Mutational analysis of a minibinder against a DUF1871 protein

The target is a DUF1871 domain-containing protein from Bacillaceae. Its binding site spans helices and adjoining loops that mix acidic and aromatic side chains, and the binder is a helical miniprotein of 92 residues. All structures and effects on binding described here are computed, not measured.

Target sequence: MNKDIEKNRAFDRILREWDPFKEGGDFYDTETADAIQAVHQFDNKQVLARKIQEIYEFSFEQPLSLTSCLEVAERLLQIKNNLSCGL

Starting binder sequence: PLSGEERRRRAREAIPAIRELMRRFDELMRGGVLTEEVRAEHRRIMKEIIALAKAADDERARELFHEFARKWRAFKAEALAREEARRRGLGQ

Structure prediction before any mutation:
Amino acid sequence: MNKDIEKNRAFDRILREWDPFKEGGDFYDTETADAIQAVHQFDNKQVLARKIQEIYEFSFEQPLSLTSCLEVAERLLQIKNNLSCGL
Amino acid sequence: PLSGEERRRRAREAIPAIRELMRRFDELMRGGVLTEEVRAEHRRIMKEIIALAKAADDERARELFHEFARKWRAFKAEALAREEARRRGLGQ
Repeated sequence: MNKDIEKNRAFDRILREWDPFKEGGDFYDTETADAIQAVHQFDNKQVLARKIQEIYEFSFEQPLSLTSCLEVAERLLQIKNNLSCGL
Repeated sequence: PLSGEERRRRAREAIPAIRELMRRFDELMRGGVLTEEVRAEHRRIMKEIIALAKAADDERARELFHEFARKWRAFKAEALAREEARRRGLGQ
């Protein structure tokens, strides 16, 4: 079933456009891959957001707000669960 | 607007500069210990490499950044694991 491939492409795009440190989407290859794995592993927004925060802070050694991570996690979970993105 | 010749010139200058930064940091990482000096030097070098790769707008320069980032993450993970093992006395 190729639906997972399509979702992974959407997750990748969302995460690179999020660009939390303003470095440009092309500077997050490892972080986006790890975050996508976390999206498939966790269904809870709070848990996923903390995992995303952990992934990006580990690499960049720069603080990242949990609020920003919650916003991106919610968007990722909406796609994961086949929900339309909130307008 | 940046000409194609100017972009190519920046890439030619950026690649060796990035490689030298990576070489210097590789020497620092050989110590095997995650000190605040190592963390601070990583932040400085990472920002310099990103700035060079952005200015060049060159795929090879971005690939070097990703290599640098992978090396850092591996070093940090290994150093933290050794520190945890030492705290538990597993290295005696």

The starting design serves as the initial lead. The first variant carries Arg62Phe in binder helix 3, replacing an arginine that lies against target Asp26 and Phe27 and forms a salt bridge with Asp26. It is expected to be a far weaker binder, and no reliable bound arrangement emerges. Phenylalanine cannot pair with a carboxylate, which suggests that this acidic loop prefers a charged partner.

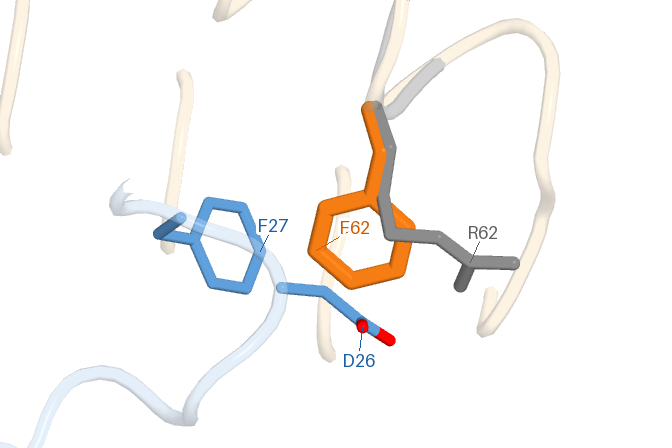
Arg62Phe is overlaid on the earlier pose near target Asp26 and Phe27, with the old side chain gray, the new one orange and target residues blue. Throughout, dashed lines are the polar contacts of just the one model drawn; some don't hold up in repeat predictions, and the text doesn't count them.

Arg43Gly in helix 2 is paired with Phe65Leu in helix 3. The arginine only grazes target Glu61, while the phenylalanine rests against target Phe27. By the score this variant is far inferior, and its placement on the target is uncertain. Glycine may destabilize the helix and leucine may fit Phe27 less well than a ring, but the effects cannot be separated.

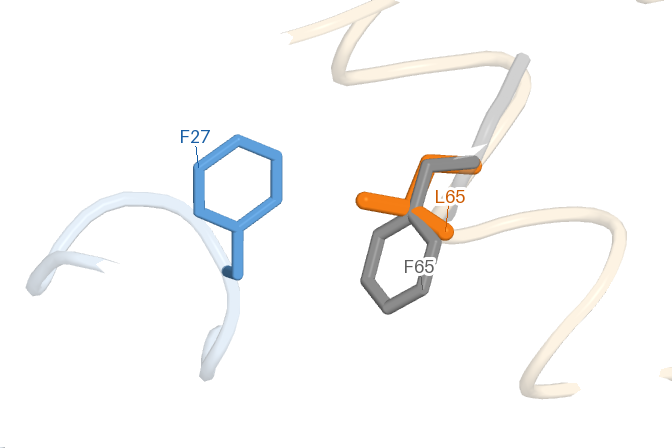
Phe65Leu is shown with target Phe27.

Trp72Tyr and Arg73His both alter helix 3. Trp72 hydrogen-bonds to the backbone of target Ser59 and touches Glu61. Arg73 contacts target Thr30 and Phe58, with a salt bridge to Asp34 and a hydrogen bond to Ser59. The score is about level, and the lead stays. Tyr72 hydrogen-bonds to Glu61, while His73 keeps only the Phe58 contact. New links from binder His42 to target Glu61 and from binder Lys47 to target Glu23 may offset the losses.

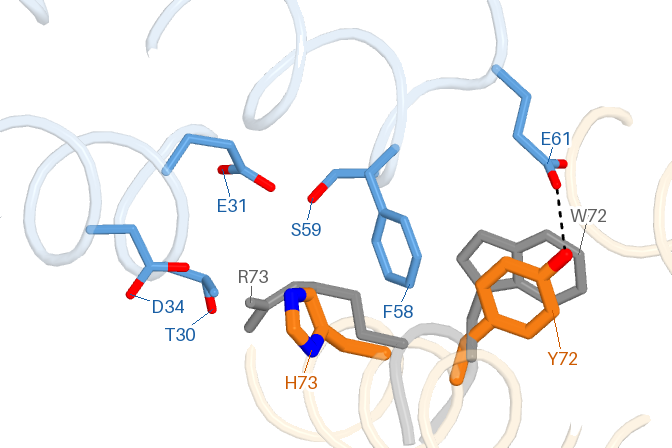
Trp72Tyr and Arg73His are shown with target Thr30, Glu31, Asp34, Phe58, Ser59 and Glu61.

His42Tyr changes a helix 2 residue that brushes target Ser59 and Glu61, and Phe65Ile replaces the ring beside target Phe27. A much weaker binder is expected, with no dependable model of the complex. Either mutation could be responsible, although the loss of the aromatic ring at position 65 is shared with the earlier leucine variant.

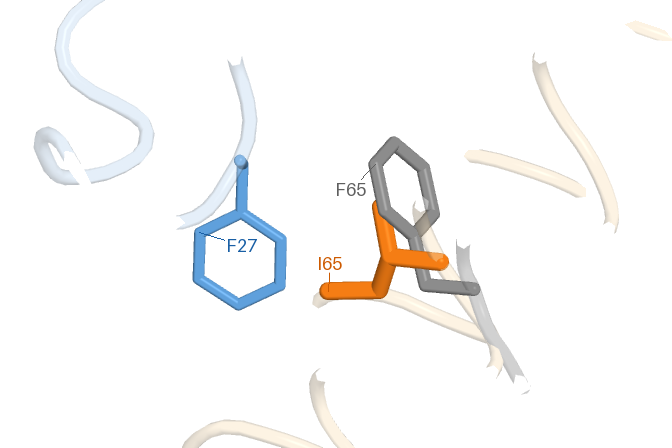
Phe65Ile is overlaid on the earlier pose beside target Phe27.

Val38Ile enlarges a helix 2 residue that has no persistent contact with the target. Predicted binding is essentially unchanged, and the mutation is not kept. Isoleucine also stays clear of the target, which probably explains the indifference.

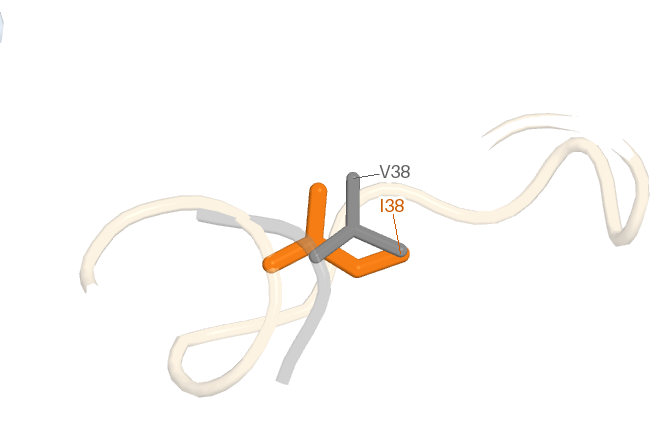
Val38Ile is shown with no target residue near enough to draw.

Lys47Ala shortens a helix 2 residue with no stable target partner, while Arg73Ala removes the side chain that reaches target Thr30, Asp34, Phe58 and Ser59. The pair is far inferior by the score and yields no convincing pose. Losing the Arg73 contacts is a plausible cause, since the histidine tolerated earlier still reaches Phe58, but Lys47Ala may contribute.

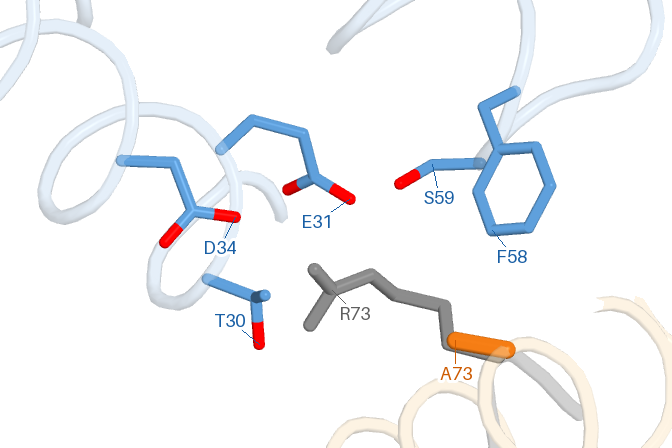
Arg73Ala is shown with target Thr30, Glu31, Asp34, Phe58 and Ser59.

Arg39Tyr and Ala53Val sit toward opposite ends of helix 2, where Arg39 forms a salt bridge with target Glu61 and Ala53 touches target Phe27. This variant is expected to be a far weaker binder and cannot be placed with confidence. Loss of the charge pair, crowding by valine, or both could account for it.

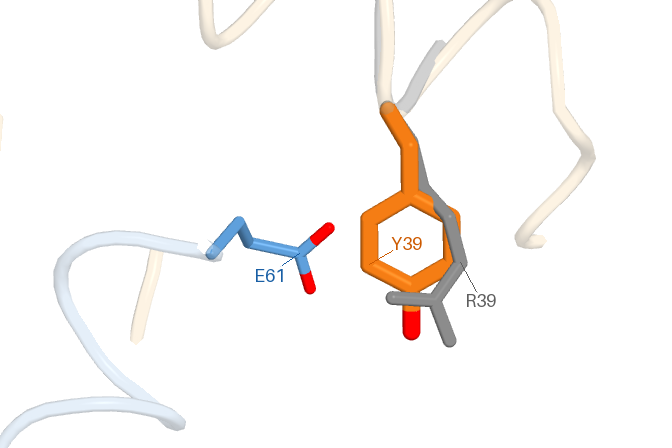
Arg39Tyr is overlaid on the earlier pose beside target Glu61.

Ile50Gly removes a helix 2 side chain nestled against target Glu23 and Phe27, and Leu80Ile alters a helix 3 residue in marginal contact with target Phe58. The result is inferior by the score. Ile80 sits against Phe58, but Gly50 hardly reaches Phe27, and the salt bridges from binder Lys54 to target Glu23 and binder Arg62 to target Asp26 disappear. The bulk of Ile50 probably helps seat this end of the interface.

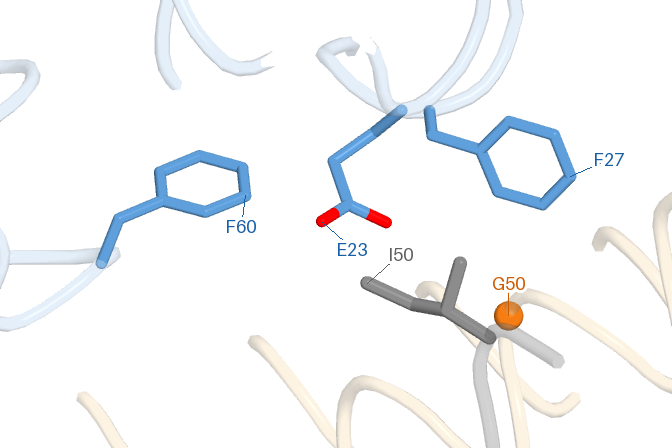
Ile50Gly is shown with target Glu23, Phe27 and Phe60.

Lys47Arg retains the positive charge at a helix 2 position that has no lasting target contact in the current lead. A weaker binder is expected. The arginine only skims target Glu23 and Gln62, and these contacts do not explain the decline.

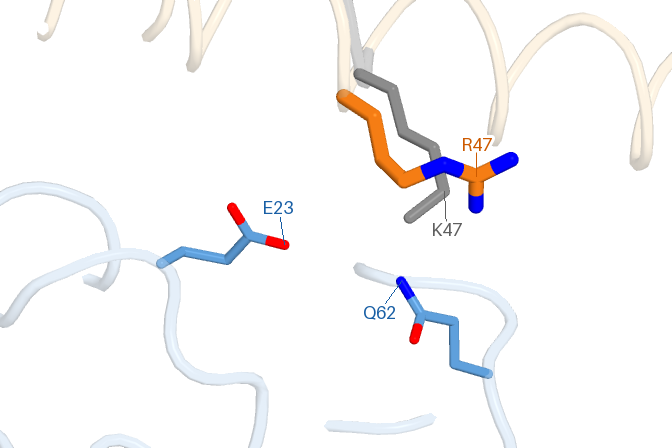
Lys47Arg is shown with target Glu23 and Gln62.

Phe65Tyr and Phe68Tyr add hydroxyl groups to two rings in helix 3. Phe65 lies against target Phe27, whereas Phe68 has no regular target partner. The variant is superior by the score and becomes the current lead, carrying both mutations forward. Tyr65 preserves the ring contact and adds a hydrogen bond to the Phe27 backbone, while Tyr68 remains unengaged. Binder His42 now bonds to the backbone of target Ser59 and rests on Glu61, and binder Trp72 gains a bond to the backbone of target Phe58. Tyr65 is the more direct explanation, but neither mutation is tested alone.

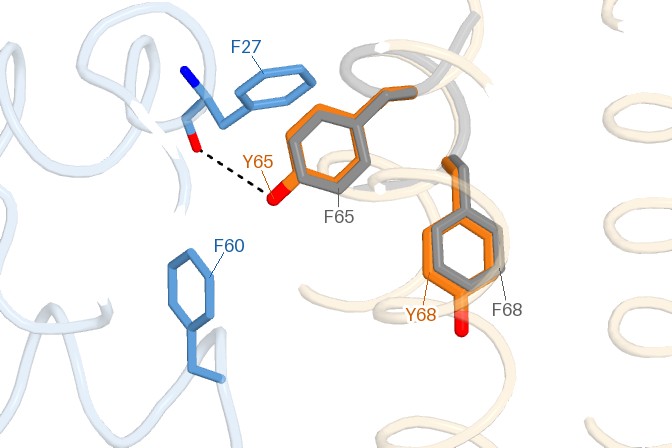
Phe65Tyr and Phe68Tyr are shown with target Phe27 and Phe60.

Arg30Ala, at a helix 1 position outside the interface, is combined with Ala53Val beside target Phe27. The score shows little difference, so the current lead stands. Val53 keeps the Phe27 contact, although binder Arg62 and His66 lose theirs. Valine thus appears tolerable, pointing to Arg39Tyr as the likelier problem in the earlier pair, though the backgrounds differ.

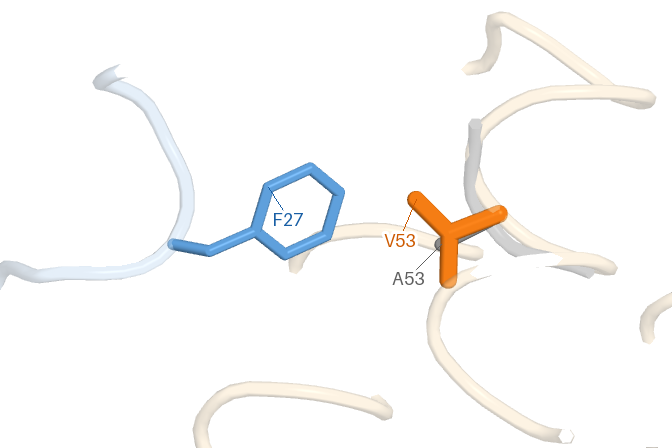
Ala53Val is shown with target Phe27.

Ala69Met lengthens a helix 3 residue that makes no consistent contact with the target. It is expected to be a stronger binder and is adopted as the current lead. Met69 settles against target Ser59 and Phe60, so its flexible, nonpolar chain probably fills space that alanine leaves empty.

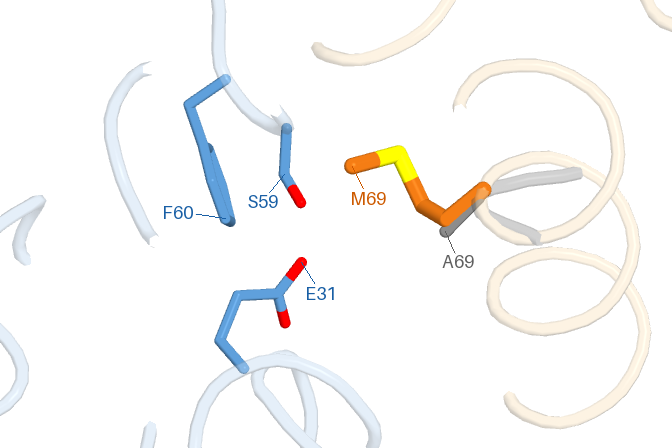
Ala69Met is shown with target Glu31, Ser59 and Phe60.

Pro16Ala changes a helix 1 residue off the interface, and Met69Ala withdraws the side chain touching target Ser59 and Phe60. By the score, the variant is inferior. Neither alanine engages the target. The decline mirrors the gain from Ala69Met and supports the value of that packing, although an effect of Pro16Ala is not excluded.

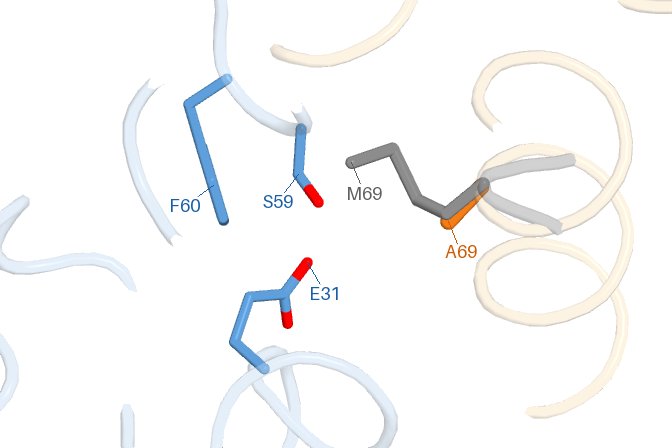
Met69Ala is shown with target Glu31, Ser59 and Phe60.

Arg73Thr and Lys76Met replace two basic residues in helix 3. In the current lead, Arg73 lies across target Thr30, Phe58 and Ser59. Lys76 touches target Phe58, hydrogen-bonds to its backbone and forms a salt bridge with target Glu61. The expectation is a weaker binder. Thr73 scarcely reaches Thr30, Met76 disengages, and the binder shifts. Binder Arg43 and Met46 gain contacts around target Ser59, but binder Arg39 loses Glu61 and His42 loses its bond to Ser59. The two long, charged chains may together hold the binder in register.

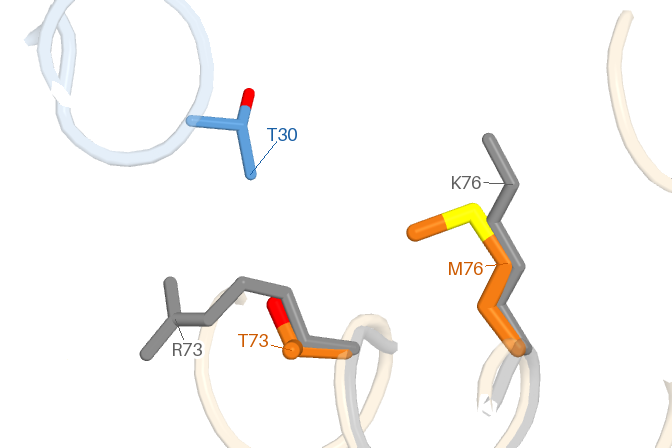
Arg73Thr and Lys76Met are shown near target Thr30, with the old binder overlaid on the new pose.

Met46Val shortens the helix 2 side chain that meets target Phe60. Expected binding is about the same, and the current lead is retained. Valine still reaches Phe60, which may be sufficient, even though binder Lys54 loses its salt bridge with target Glu23.

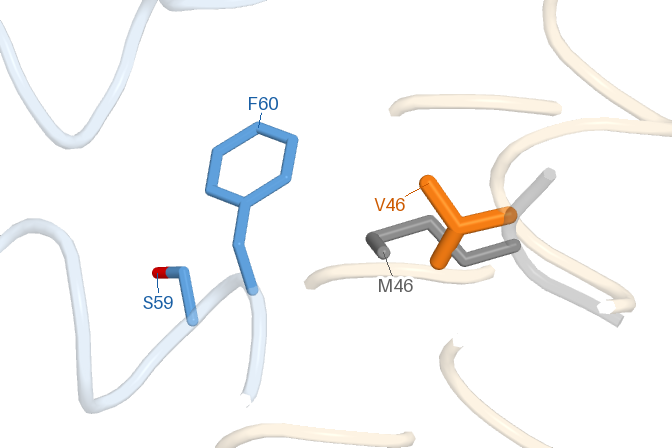
Met46Val is shown with target Ser59 and Phe60.

Gly4Pro, at a noncontacting position in helix 1, accompanies Lys47Arg. In the current lead, Lys47 forms a salt bridge with target Glu23 and a hydrogen bond with target Gln62. The variant is comparable by the score and is not adopted. Neither new residue holds a target contact, and the contacts leave unexplained why losing the lysine's interactions costs so little.

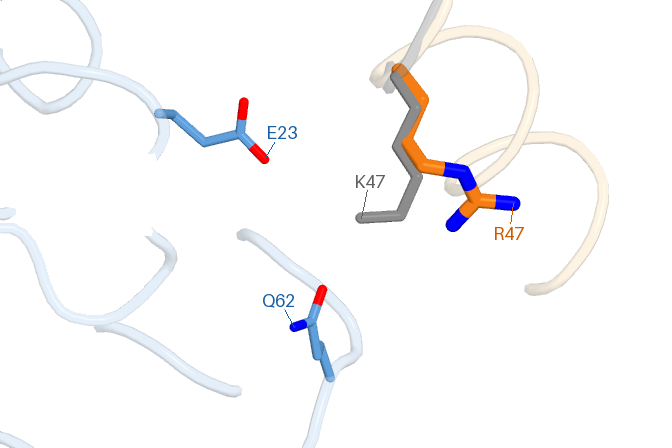
Lys47Arg is shown beside target Glu23 and Gln62.

The best design overall carries Phe65Tyr, Phe68Tyr and Ala69Met. It is expected to be a far stronger binder than the starting design, and its interface is predicted with confidence.

Final binder sequence: PLSGEERRRRAREAIPAIRELMRRFDELMRGGVLTEEVRAEHRRIMKEIIALAKAADDERARELYHEYMRKWRAFKAEALAREEARRRGLGQ

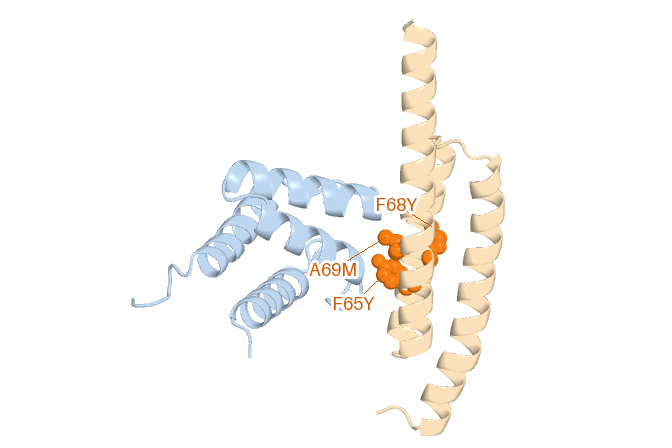
The final complex shows the target in pale blue and the binder in pale orange, with the side chains from Phe65Tyr, Phe68Tyr and Ala69Met as orange spheres.

The predictions favor a binder whose helices 2 and 3 cover the target's phenylalanines and meet the surrounding carboxylates with basic residues. Target Phe27 is best served by nonpolar bulk at binder position 50 and an aromatic ring at 65, where tyrosine, introduced together with Tyr68, also bonds to the backbone. Target Phe60 favors the reach of methionine at binder position 69 and accepts methionine or valine at 46. Binder Arg62 pairs with target Asp26, Lys47 and Lys54 with target Glu23, and Arg39 and Lys76 with target Glu61. Binder Trp72 and Arg73 cover target Phe58 and Ser59, though a tyrosine and histidine pair scores similarly.

The predictions disfavor phenylalanine at binder position 62 and alanine at 69, and arginine at 47 offers no gain. On the less certain evidence of paired mutations, they also argue against aliphatic residues at 65, glycine within helix 2, small side chains at 73, and removing the positive charge at 39 or 76.